Interviewer: The target is a molybdate transport system regulatory protein from Glaciimonas, possibly just one domain of it: MIDSKSIRLRVMRGDVIAFGPGKAALLLAIAEHGSISAAARSLEMSYRRAWMLVEEMNVSFQQPLVATATGGANGGGARITELARTILTRYERMSLKAAQAVAQDMAYIETLMIAEDKAFFAE

The starting binder is an antibody Fv, numbered sequentially along each chain: VH: QVQLQESGGDLVKPGGSLRLSCAASGFSFDLVPMNWVRQAPGKGLEWLSSISAAGVFTNYADSVKGRFTISRDNAKNSLYLQMNSLRAEDTAVYYCARDQRKGLFRYYIGYWGQGTLVTVSS VL: QSALTQPPSASGSPGQSVTISCTGTSSDVGRYNYISWYQQHPGKAPKLMIYEVSKRPSGVPDRFSGSKSGNTASLTVSGLQAEDEADYFCSSSDAFAISVFGGGTKLTVL

This is the structural model for those sequences.
Amino acid sequence: MIDSKSIRLRVMRGDVIAFGPGKAALLLAIAEHGSISAAARSLEMSYRRAWMLVEEMNVSFQQPLVATATGGANGGGARITELARTILTRYERMSLKAAQAVAQDMAYIETLMIAEDKAFFAE
Amino acid sequence: QVQLQESGGDLVKPGGSLRLSCAASGFSFDLVPMNWVRQAPGKGLEWLSSISAAGVFTNYADSVKGRFTISRDNAKNSLYLQMNSLRAEDTAVYYCARDQRKGLFRYYIGYWGQGTLVTVSS
Amino acid sequence: QSALTQPPSASGSPGQSVTISCTGTSSDVGRYNYISWYQQHPGKAPKLMIYEVSKRPSGVPDRFSGSKSGNTASLTVSGLQAEDEADYFCSSSDAFAISVFGGGTKLTVL
């Protein structure tokens, strides 16, 4: 996926992406759908991939970002934590600030680019 | 179920002011950017304004910049549009509209309210 | 910001295919996949039919399809049915959530 009008920020911890566009999208989808499986389907992501990203987030921060319920009538659910909401809010702010700060340079680079017809998700 | 309900549309005189509200339910309102879009009678859709999920960043169409102010109250799940210096060409149905995100930077309007009519006439 | 140009009307008979065009610039159509299409029946709110050029939301039948070539996006309605008679709007959004709509196309089913 290529989105030439946007900046994709990644919060790095060494060589590991602690937080980025893919993890943000998954948190938003879990908040919307109430389960990891439904969130994965909405993002056209495998359940295994979604589960691995959740596990990575939950071990990368001081508290979990996704809370899961053990099985119930519908096989358990998921919600995002208050820490996840705080991180999402901060990540939105930093992403929009960065995009605004580079807007003129990005507009210039855009005039040098060819047309692309593609979208993707990135971590 | 996502629900958006606009209110506050009225008949006002040119130069007047009006505040529109939109009550949101069925989703995590504080995580979703919101929009106002209007449609004059018999005409097309005109995007007016957007506001980021946290409310920090706003954008406006040139036709309303300086006259209209978008705001949100995430504790009340409410979106607002303050309209000042109204003109006859502001006569329209005003829609509250929610982004349907597929990622942080992929914006498109996925959910619309029923609309509220604003008439600006002498 | 640039206007998106649509034909004011289009028509077809039941069962036929109709294509509605949406022409803009390289910055709002050609280079990016932020194109969406909305259907609006009289007196009703718009409904999202296509996003990211060619993707359908859940519940939209596969007879609605989208594409683009150069600076023109297209909505194709195949197997035309009476309920498809409506206004159709294209829209382009940028990374700052600034949007623009096309002027709309009234689709008549004959």
């Amino acid at each position: 996926m290529i989105d030439s009008k946007s900046i994709r920020l990644r919060v790095m911890r060494g060589d590991v992406i602690a937080f980025g566009p893919g993890k943000a999208a998954l948190l938003l989808a879990i908040a919307e759908h109430g389960s990891i499986s439904a969130a994965a389907r909405s993002l056209e992501m495998s359940y295994r991939r979604a589960w691995m990203l959740v596990e990575e987030m939950n071990v990368s921060f001081q508290q979990p970002l996704v809370a899961t319920a053990t099985g119930g009538a519908n096989g358990g659910g998921a919600r995002i934590t208050e820490l996840a909401r705080t991180i999402l809010t901060r990540y939105e702010r930093m992403s929009l600030k960065a995009a605004q700060a580079v807007a003129q340079d990005m507009a210039y680079i855009e005039t040098l680019m060819i047309a692309e017809d593609k979208a993707f998700f990135a971590e | 179920q996502v629900q958006l309900q606009e209110s506050g549309g009225d008949l006002v005189k040119p130069g007047g002011s009006l505040r529109l509200s939109c009550a949101a339910s069925g989703f995590s309102f504080d995580l979703v950017p919101m929009n106002w879009v209007r449609q004059a009678p018999g005409k097309g859709l005109e995007w007016l304004s957007s506001i980021s999920a946290a409310g920090v960043f706003t954008n406006y169409a040139d036709s309303v910049k300086g006259r209209f102010t978008i705001s949100r109250d995430n504790a009340k799940n409410s979106l607002y549009l303050q309209m000042n210096s109204l003109r006859a060409e502001d006569t329209a149905v005003y829609y509250c509209a929610r982004d349907q995100r597929k990622g942080l930077f992929r914006y498109y309007i996925g959910y619309w309210g029923q609309g509220t009519l604003v008439t600006v006439s002498s | 910001q640039s206007a998106l140009t649509q034909p004011p009307s289009a028509s077809g008979s039941p069962g036929q295919s109709v294509t509605i065009s949406c022409t803009g610039t390289s910055s709002d159509v050609g280079r990016y996949n932020y194109i969406s299409w909305y259907q609006q029946h009289p007196g009703k709110a718009p409904k999202l039919m296509i996003y990211e050029v060619s993707k359908r939301p859940s519940g939209v039948p596969d007879r609605f399809s989208g594409s683009k070539s150069g600076n023109t996006a297209s909505l194709t309605v195949s197997g035309l049915q009476a309920e498809d008679e409506a206004d159709y709007f294209c829209s382009s959004s940028d990374a700052f959530a600034i949007s623009v709509f096309g002027g709309g196309t009234k689709l008549t089913v004959l």

Where does it sit?

Designer: Every structure and outcome here is predicted, and none is measured. The heavy chain lies against target helices carrying Leu28, Arg85, Glu92, Arg93 and Leu96. The light chain meets the target's Asp3 to Ser6 loop, Ala99, Gln100 and Glu110. Each variant is compared with the baseline, the best design so far.

Interviewer: Imagine heavy-chain Phe57Asn, in CDR-H2. How does affinity compare?

Designer: It is predicted to be lower. Phe57 rests against the target's Leu96, Lys97 and Gln100, while the variant finds no reliable placement. A small polar amide probably cannot replace that broad hydrophobic face.

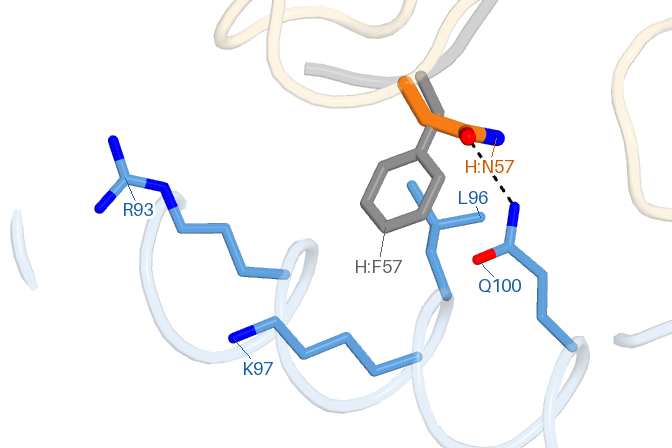
Heavy-chain Phe57Asn near target Arg93, Leu96, Lys97 and Gln100, with the old side chain gray, the new one orange and target residues blue. Only one of the repeated predictions is pictured each time, with dashes for its possible hydrogen bonds; the text goes by what most predictions agree on, which may be fewer bonds.

Interviewer: Does heavy-chain Ser52His retain, exceed or fall short of baseline binding?

Designer: It is predicted to retain it. This CDR-H2 serine grazes target Glu92 and Leu96, and histidine leans on Leu96. The binder shifts, gaining one contact elsewhere and losing another, perhaps an even trade. Serine stays.

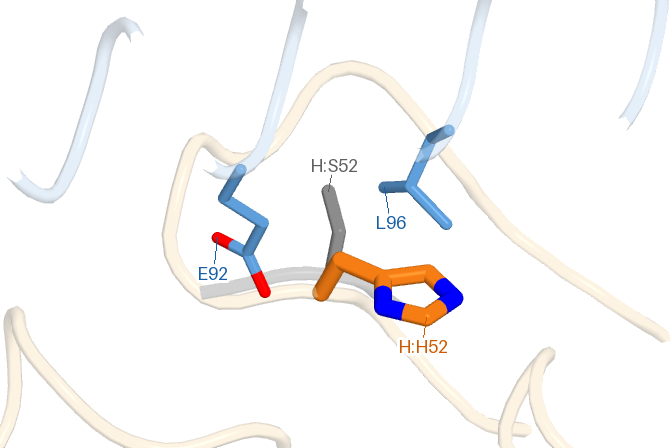
Heavy-chain Ser52His beside target Glu92 and Leu96.

Interviewer: Does heavy-chain Thr58Ile make the binder stick better?

Designer: No, predicted binding worsens. Thr58, in CDR-H2, has no stable target contact, yet the variant's placement becomes uncertain. Contacts don't explain this.

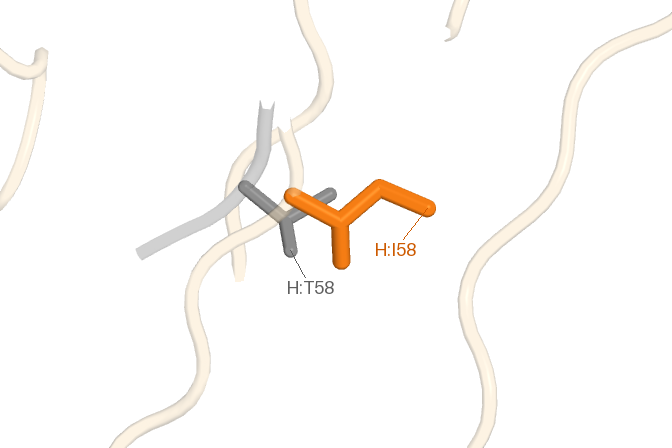
Heavy-chain Thr58Ile, with no target residue close enough to draw.

Interviewer: Gain, loss or no change from heavy-chain Arg106Tyr, in CDR-H3?

Designer: A predicted gain, making this the baseline. Arginine lies against target Met1, Phe120 and Phe121 and hydrogen-bonds to the Phe120 backbone, whereas tyrosine only brushes Met1. The benefit may come from the binder resettling: heavy-chain Leu104 reaches target Pro21 and heavy-chain Phe105 reaches target Ser4, though light-chain Phe96 leaves target Gln100.

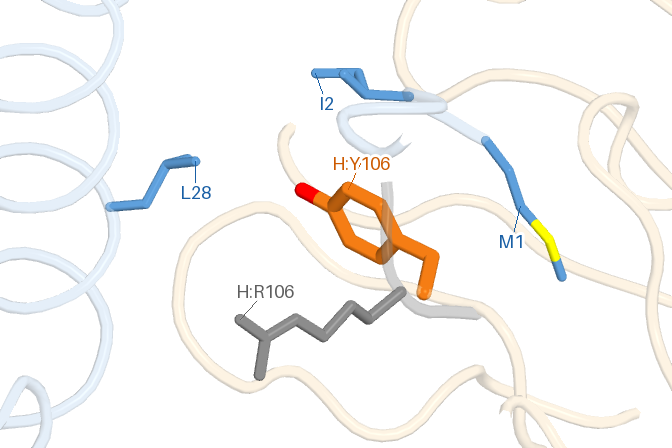
Heavy-chain Arg106Tyr near target Met1, Ile2 and Leu28, with the old binder laid onto the new pose.

Interviewer: Heavy-chain Phe57Leu would impair recognition. True?

Designer: True, as modelled. Leucine keeps the ring's contact with target Leu96 but drops Lys97, and new contacts elsewhere don't compensate. Since asparagine also loses, this position seems to need a large, flat side chain.

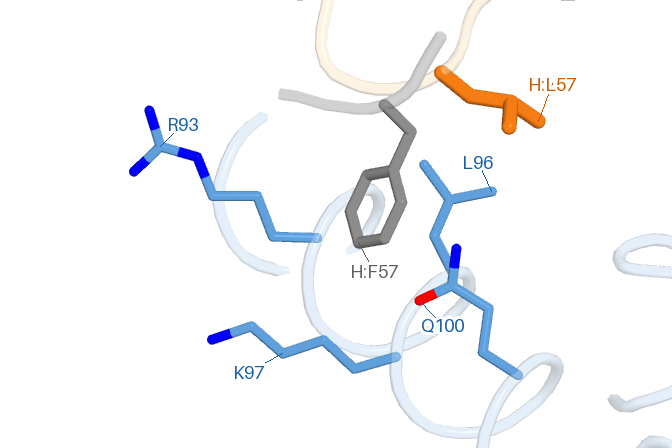
Heavy-chain Phe57Leu near target Arg93, Leu96, Lys97 and Gln100.

Interviewer: Is heavy-chain Leu31Gly, in CDR-H1, worse than the baseline?

Designer: Yes, far worse in predicted binding. Leu31 nestles against target Leu28, and with glycine no dependable pose emerges. Removing the side chain probably takes away a hydrophobic anchor and loosens the loop.

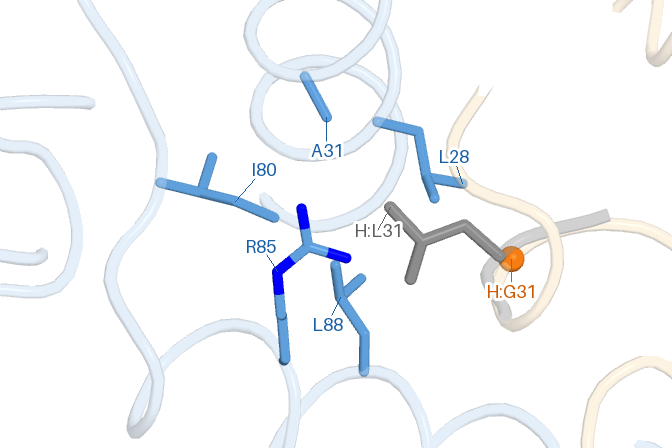
Heavy-chain Leu31Gly near target Leu28, Ala31, Ile80, Arg85 and Leu88, with the variant laid onto the earlier pose.

Interviewer: How would affinity compare with light-chain Asn33Ser, in CDR-L1?

Designer: It is expected to be lower. Asn33 lies against target Glu116 and hydrogen-bonds to it through its own backbone, while serine merely skims target Phe121. The binder moves and finds other contacts, including a salt bridge from light-chain Lys55 to target Glu44, apparently without making up the loss.

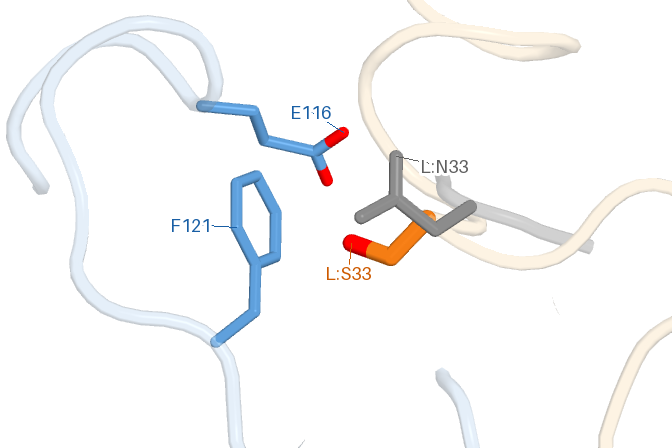
Light-chain Asn33Ser beside target Glu116 and Phe121.

Interviewer: Do heavy-chain Ala53Leu and Val56Asp together retain, exceed or fall short of baseline binding?

Designer: They are predicted to exceed it, and both carry forward. In CDR-H2, Leu53 keeps alanine's backbone hydrogen bond to target Glu92 and adds packing against it. Valine simply touches target Arg93, whereas aspartate offers the opposite charge and forms a salt bridge. The pose also shifts, bringing heavy-chain Leu31 onto target Arg85. Neither swap can be credited alone.

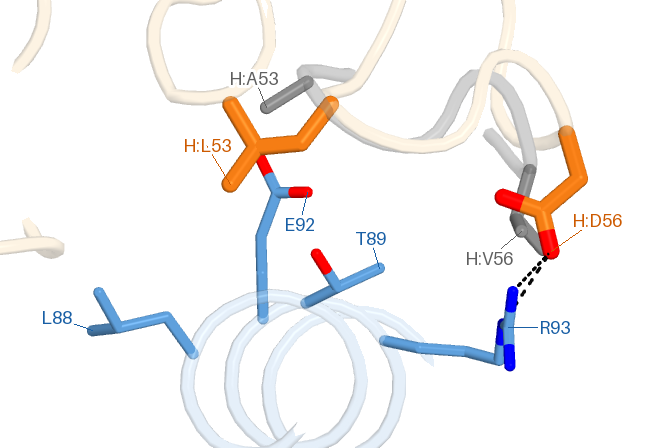
Heavy-chain Ala53Leu and Val56Asp near target Leu88, Thr89, Glu92 and Arg93.

Interviewer: Does light-chain Ser27Tyr, in CDR-L1, help the binder stick?

Designer: Yes, predicted binding improves, and this becomes the baseline. Serine has no lasting contact. Tyrosine packs against target Lys5 and Glu110, and its backbone hydrogen-bonds to Lys5. Light-chain Ser92 and Ser93 also gain bonds to that lysine, and light-chain Arg31 to the target's Ile114 backbone. The ring plausibly steadies Lys5 by covering its long hydrocarbon stem.

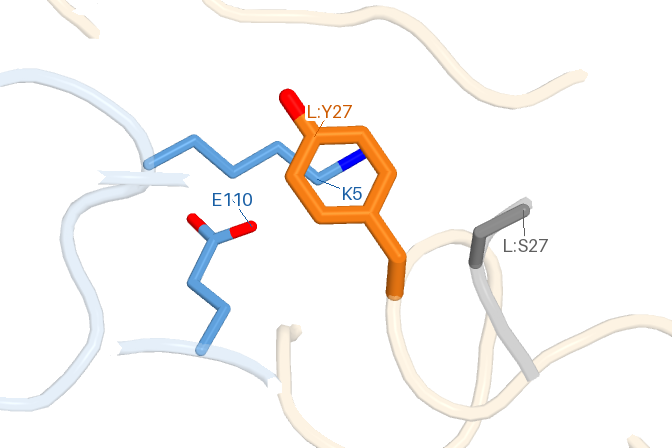
Light-chain Ser27Tyr beside target Lys5 and Glu110.

Interviewer: Gain, loss or no change from light-chain Val29Ala with Phe96Tyr?

Designer: A predicted loss. Position 29, in CDR-L1, has no steady target contact either way. In CDR-L3, Tyr96 keeps phenylalanine's packing on target Ala99 and Gln100, adds Ala103 and bonds to the Ala99 backbone. But the binder shifts, and light-chain Tyr27 and Arg31 lose their holds on target Lys5 and Ile114. This variant cannot separate the swaps.

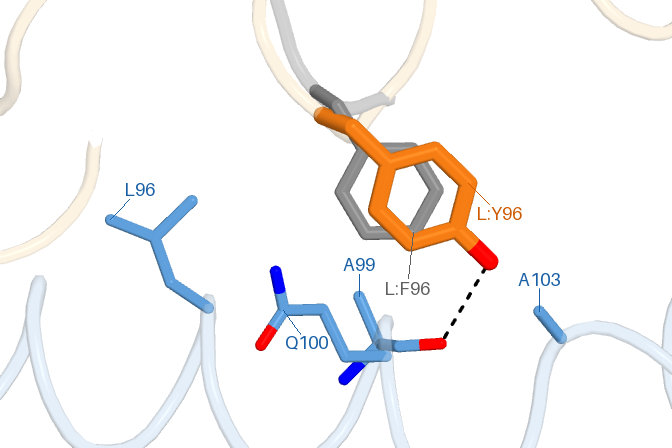
Light-chain Phe96Tyr near target Leu96, Ala99, Gln100 and Ala103.

Interviewer: Light-chain Ile98Val would impair recognition. True?

Designer: Not true; predicted recognition holds steady. Neither side chain at this CDR-L3 position engages the target, although light-chain Ser92 loses its bond to target Lys5. The baseline stands.

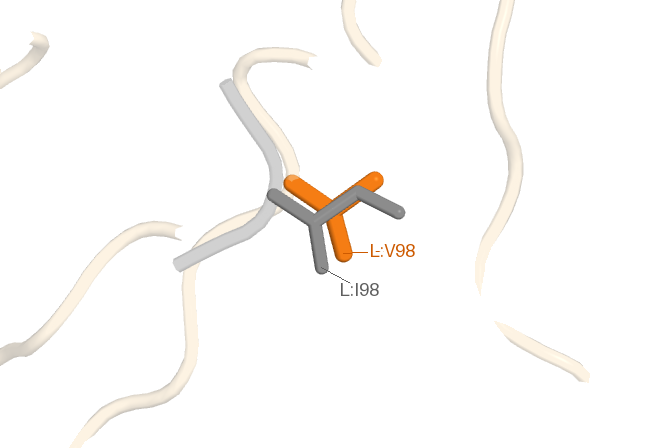
Light-chain Ile98Val, with no target residue close enough to draw.

Interviewer: Is heavy-chain Gly103Thr with light-chain Ala95Ile worse at binding?

Designer: Yes, it is predicted to be. Position 103, in CDR-H3, only grazes target Ala25 and Leu28 before and after. Ala95, in CDR-L3, fits against target Lys5 and Ser6, while isoleucine makes only glancing contacts. Light-chain Tyr27 and Arg31 again lose hydrogen bonds. Crowding is plausible, but either swap could be responsible.

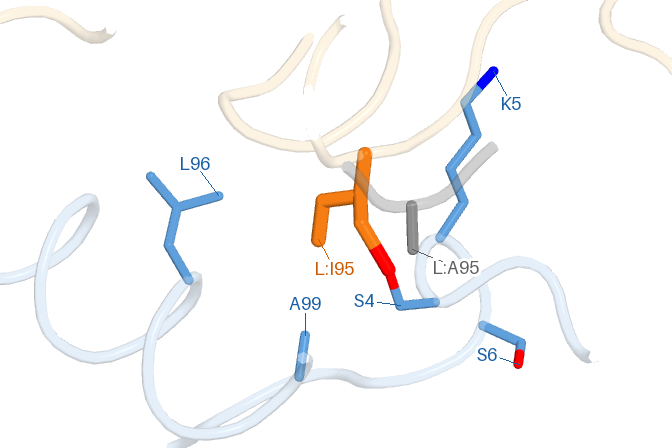
Light-chain Ala95Ile near target Ser4, Lys5, Ser6, Leu96 and Ala99.

Interviewer: Imagine light-chain Phe96Tyr alone. How does affinity compare?

Designer: It is predicted to be comparable, so phenylalanine stays. Tyrosine keeps target Ala99 and gives up Gln100, while heavy-chain Phe57 regains target Lys97. The earlier loss therefore points to light-chain Val29Ala, alone or in combination; valine may support CDR-L1 from within.

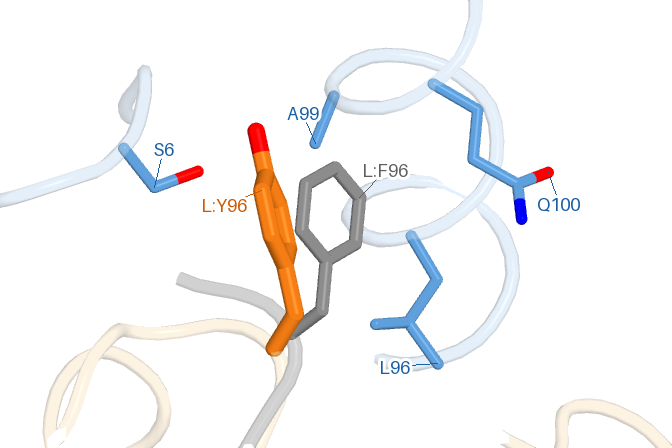
Light-chain Phe96Tyr near target Ser6, Leu96, Ala99 and Gln100.

Interviewer: Does light-chain Ala95Ile with Phe96Tyr retain, exceed or fall short of baseline binding?

Designer: It falls short in the prediction. Tyr96 touches target Leu96 and Ala99, and Ile95 keeps target Ser6 but loses Lys5. Light-chain Tyr27 also lets go of that lysine. Since Phe96Tyr alone is neutral, isoleucine is the likely cause, its branched bulk disturbing the fit around target Lys5.

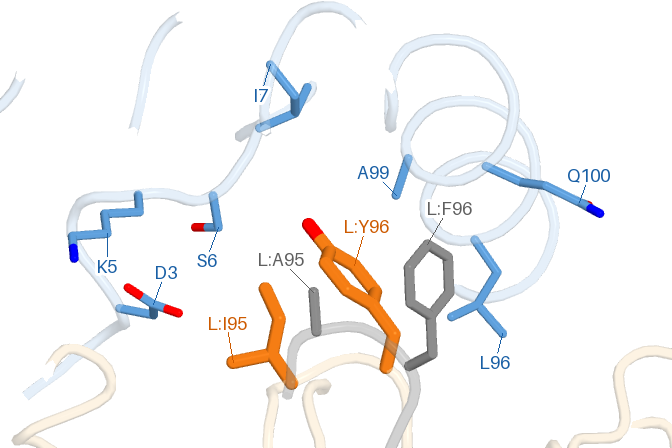
Light-chain Phe96Tyr and Ala95Ile near target Asp3, Lys5, Ser6, Ile7, Leu96, Ala99 and Gln100.

Interviewer: Does heavy-chain Leu31Tyr make it stick better?

Designer: No, predicted binding is much worse. Leucine now rests on target Arg85, and tyrosine leaves the binder without a convincing pose. With glycine also losing heavily, the space seems to suit a medium-sized hydrophobic side chain.

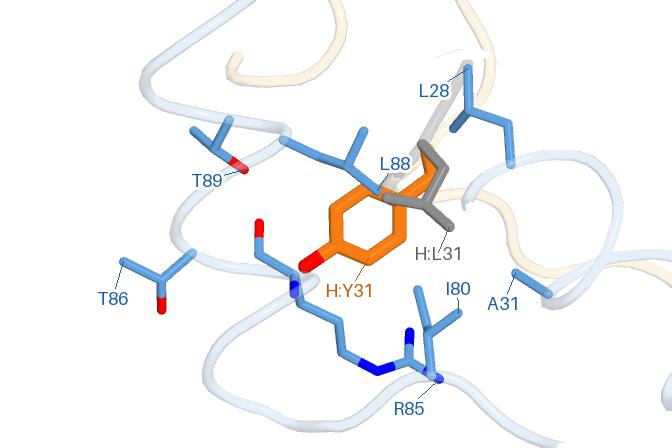
Heavy-chain Leu31Tyr near target Leu28, Ala31, Ile80, Arg85, Thr86, Leu88 and Thr89.

Interviewer: Gain, loss or no change from heavy-chain Lys102Thr, in CDR-H3?

Designer: A predicted loss. Lysine just reaches target Ser42, threonine holds nothing, and light-chain Tyr32 slips off target Asp3. Such small changes explain little, though the positive charge might suit nearby target Glu44.

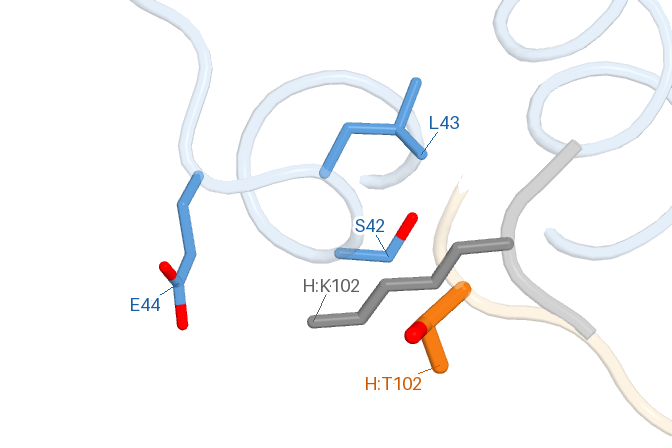
Heavy-chain Lys102Thr near target Ser42, Leu43 and Glu44.

Interviewer: Heavy-chain Phe105Gly, in CDR-H3, would impair recognition. True?

Designer: True, by prediction. The ring sits on target Pro21, a natural partner for an aromatic face, and glycine leaves that contact empty. Several CDR-L1 contacts also disappear, suggesting the ring helps position both chains.

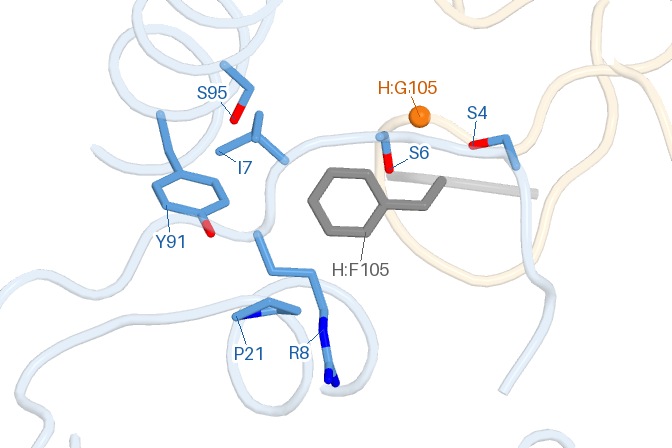
Heavy-chain Phe105Gly near target Ser4, Ser6, Ile7, Arg8, Pro21, Tyr91 and Ser95.

Interviewer: Which design is best overall?

Designer: The one carrying heavy-chain Ala53Leu, Val56Asp and Arg106Tyr with light-chain Ser27Tyr. It is predicted to bind far better than the start, with moderate confidence in its interface.

Its sequence is: VH: QVQLQESGGDLVKPGGSLRLSCAASGFSFDLVPMNWVRQAPGKGLEWLSSISLAGDFTNYADSVKGRFTISRDNAKNSLYLQMNSLRAEDTAVYYCARDQRKGLFYYYIGYWGQGTLVTVSS VL: QSALTQPPSASGSPGQSVTISCTGTSYDVGRYNYISWYQQHPGKAPKLMIYEVSKRPSGVPDRFSGSKSGNTASLTVSGLQAEDEADYFCSSSDAFAISVFGGGTKLTVL

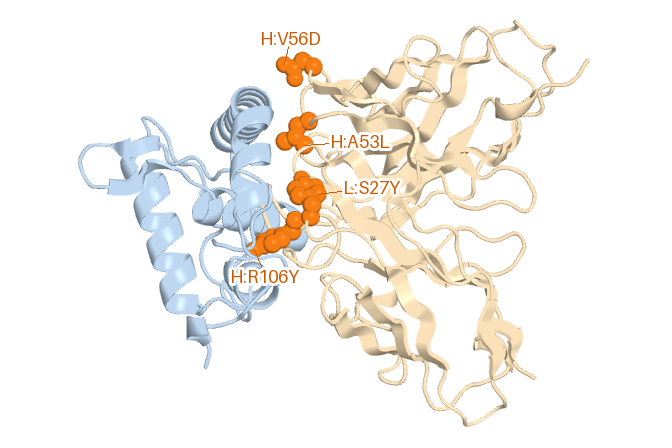
The whole final complex, with the target pale blue, the binder pale orange and side chains that differ from the start as orange spheres.

Interviewer: What does this target want from a binder?

Designer: On the heavy chain, the predictions favor leucine at 31 against target Arg85, and phenylalanines at 57 and 105 over target Leu96 and Pro21. They favor Leu53 and Asp56 as a pair, facing target Glu92 and Arg93, and tyrosine over arginine at 106. Heavy-chain Asp30 also bridges to target Arg85 and heavy-chain Leu104 packs between target helices, though neither is varied here.

On the light chain, they favor enclosing target Lys5, with tyrosine at 27, hydrogen bonds from Ser92 and Ser93, and a small residue at 95. Either phenylalanine or tyrosine serves at 96.

They argue against shrinking the heavy-chain phenylalanines, making heavy-chain Leu31 much smaller or larger, and adding bulk at light-chain 95. Heavy-chain Thr58 and Lys102, light-chain Asn33 and probably light-chain Val29 are also best kept, even though they show little or no contact in the final model.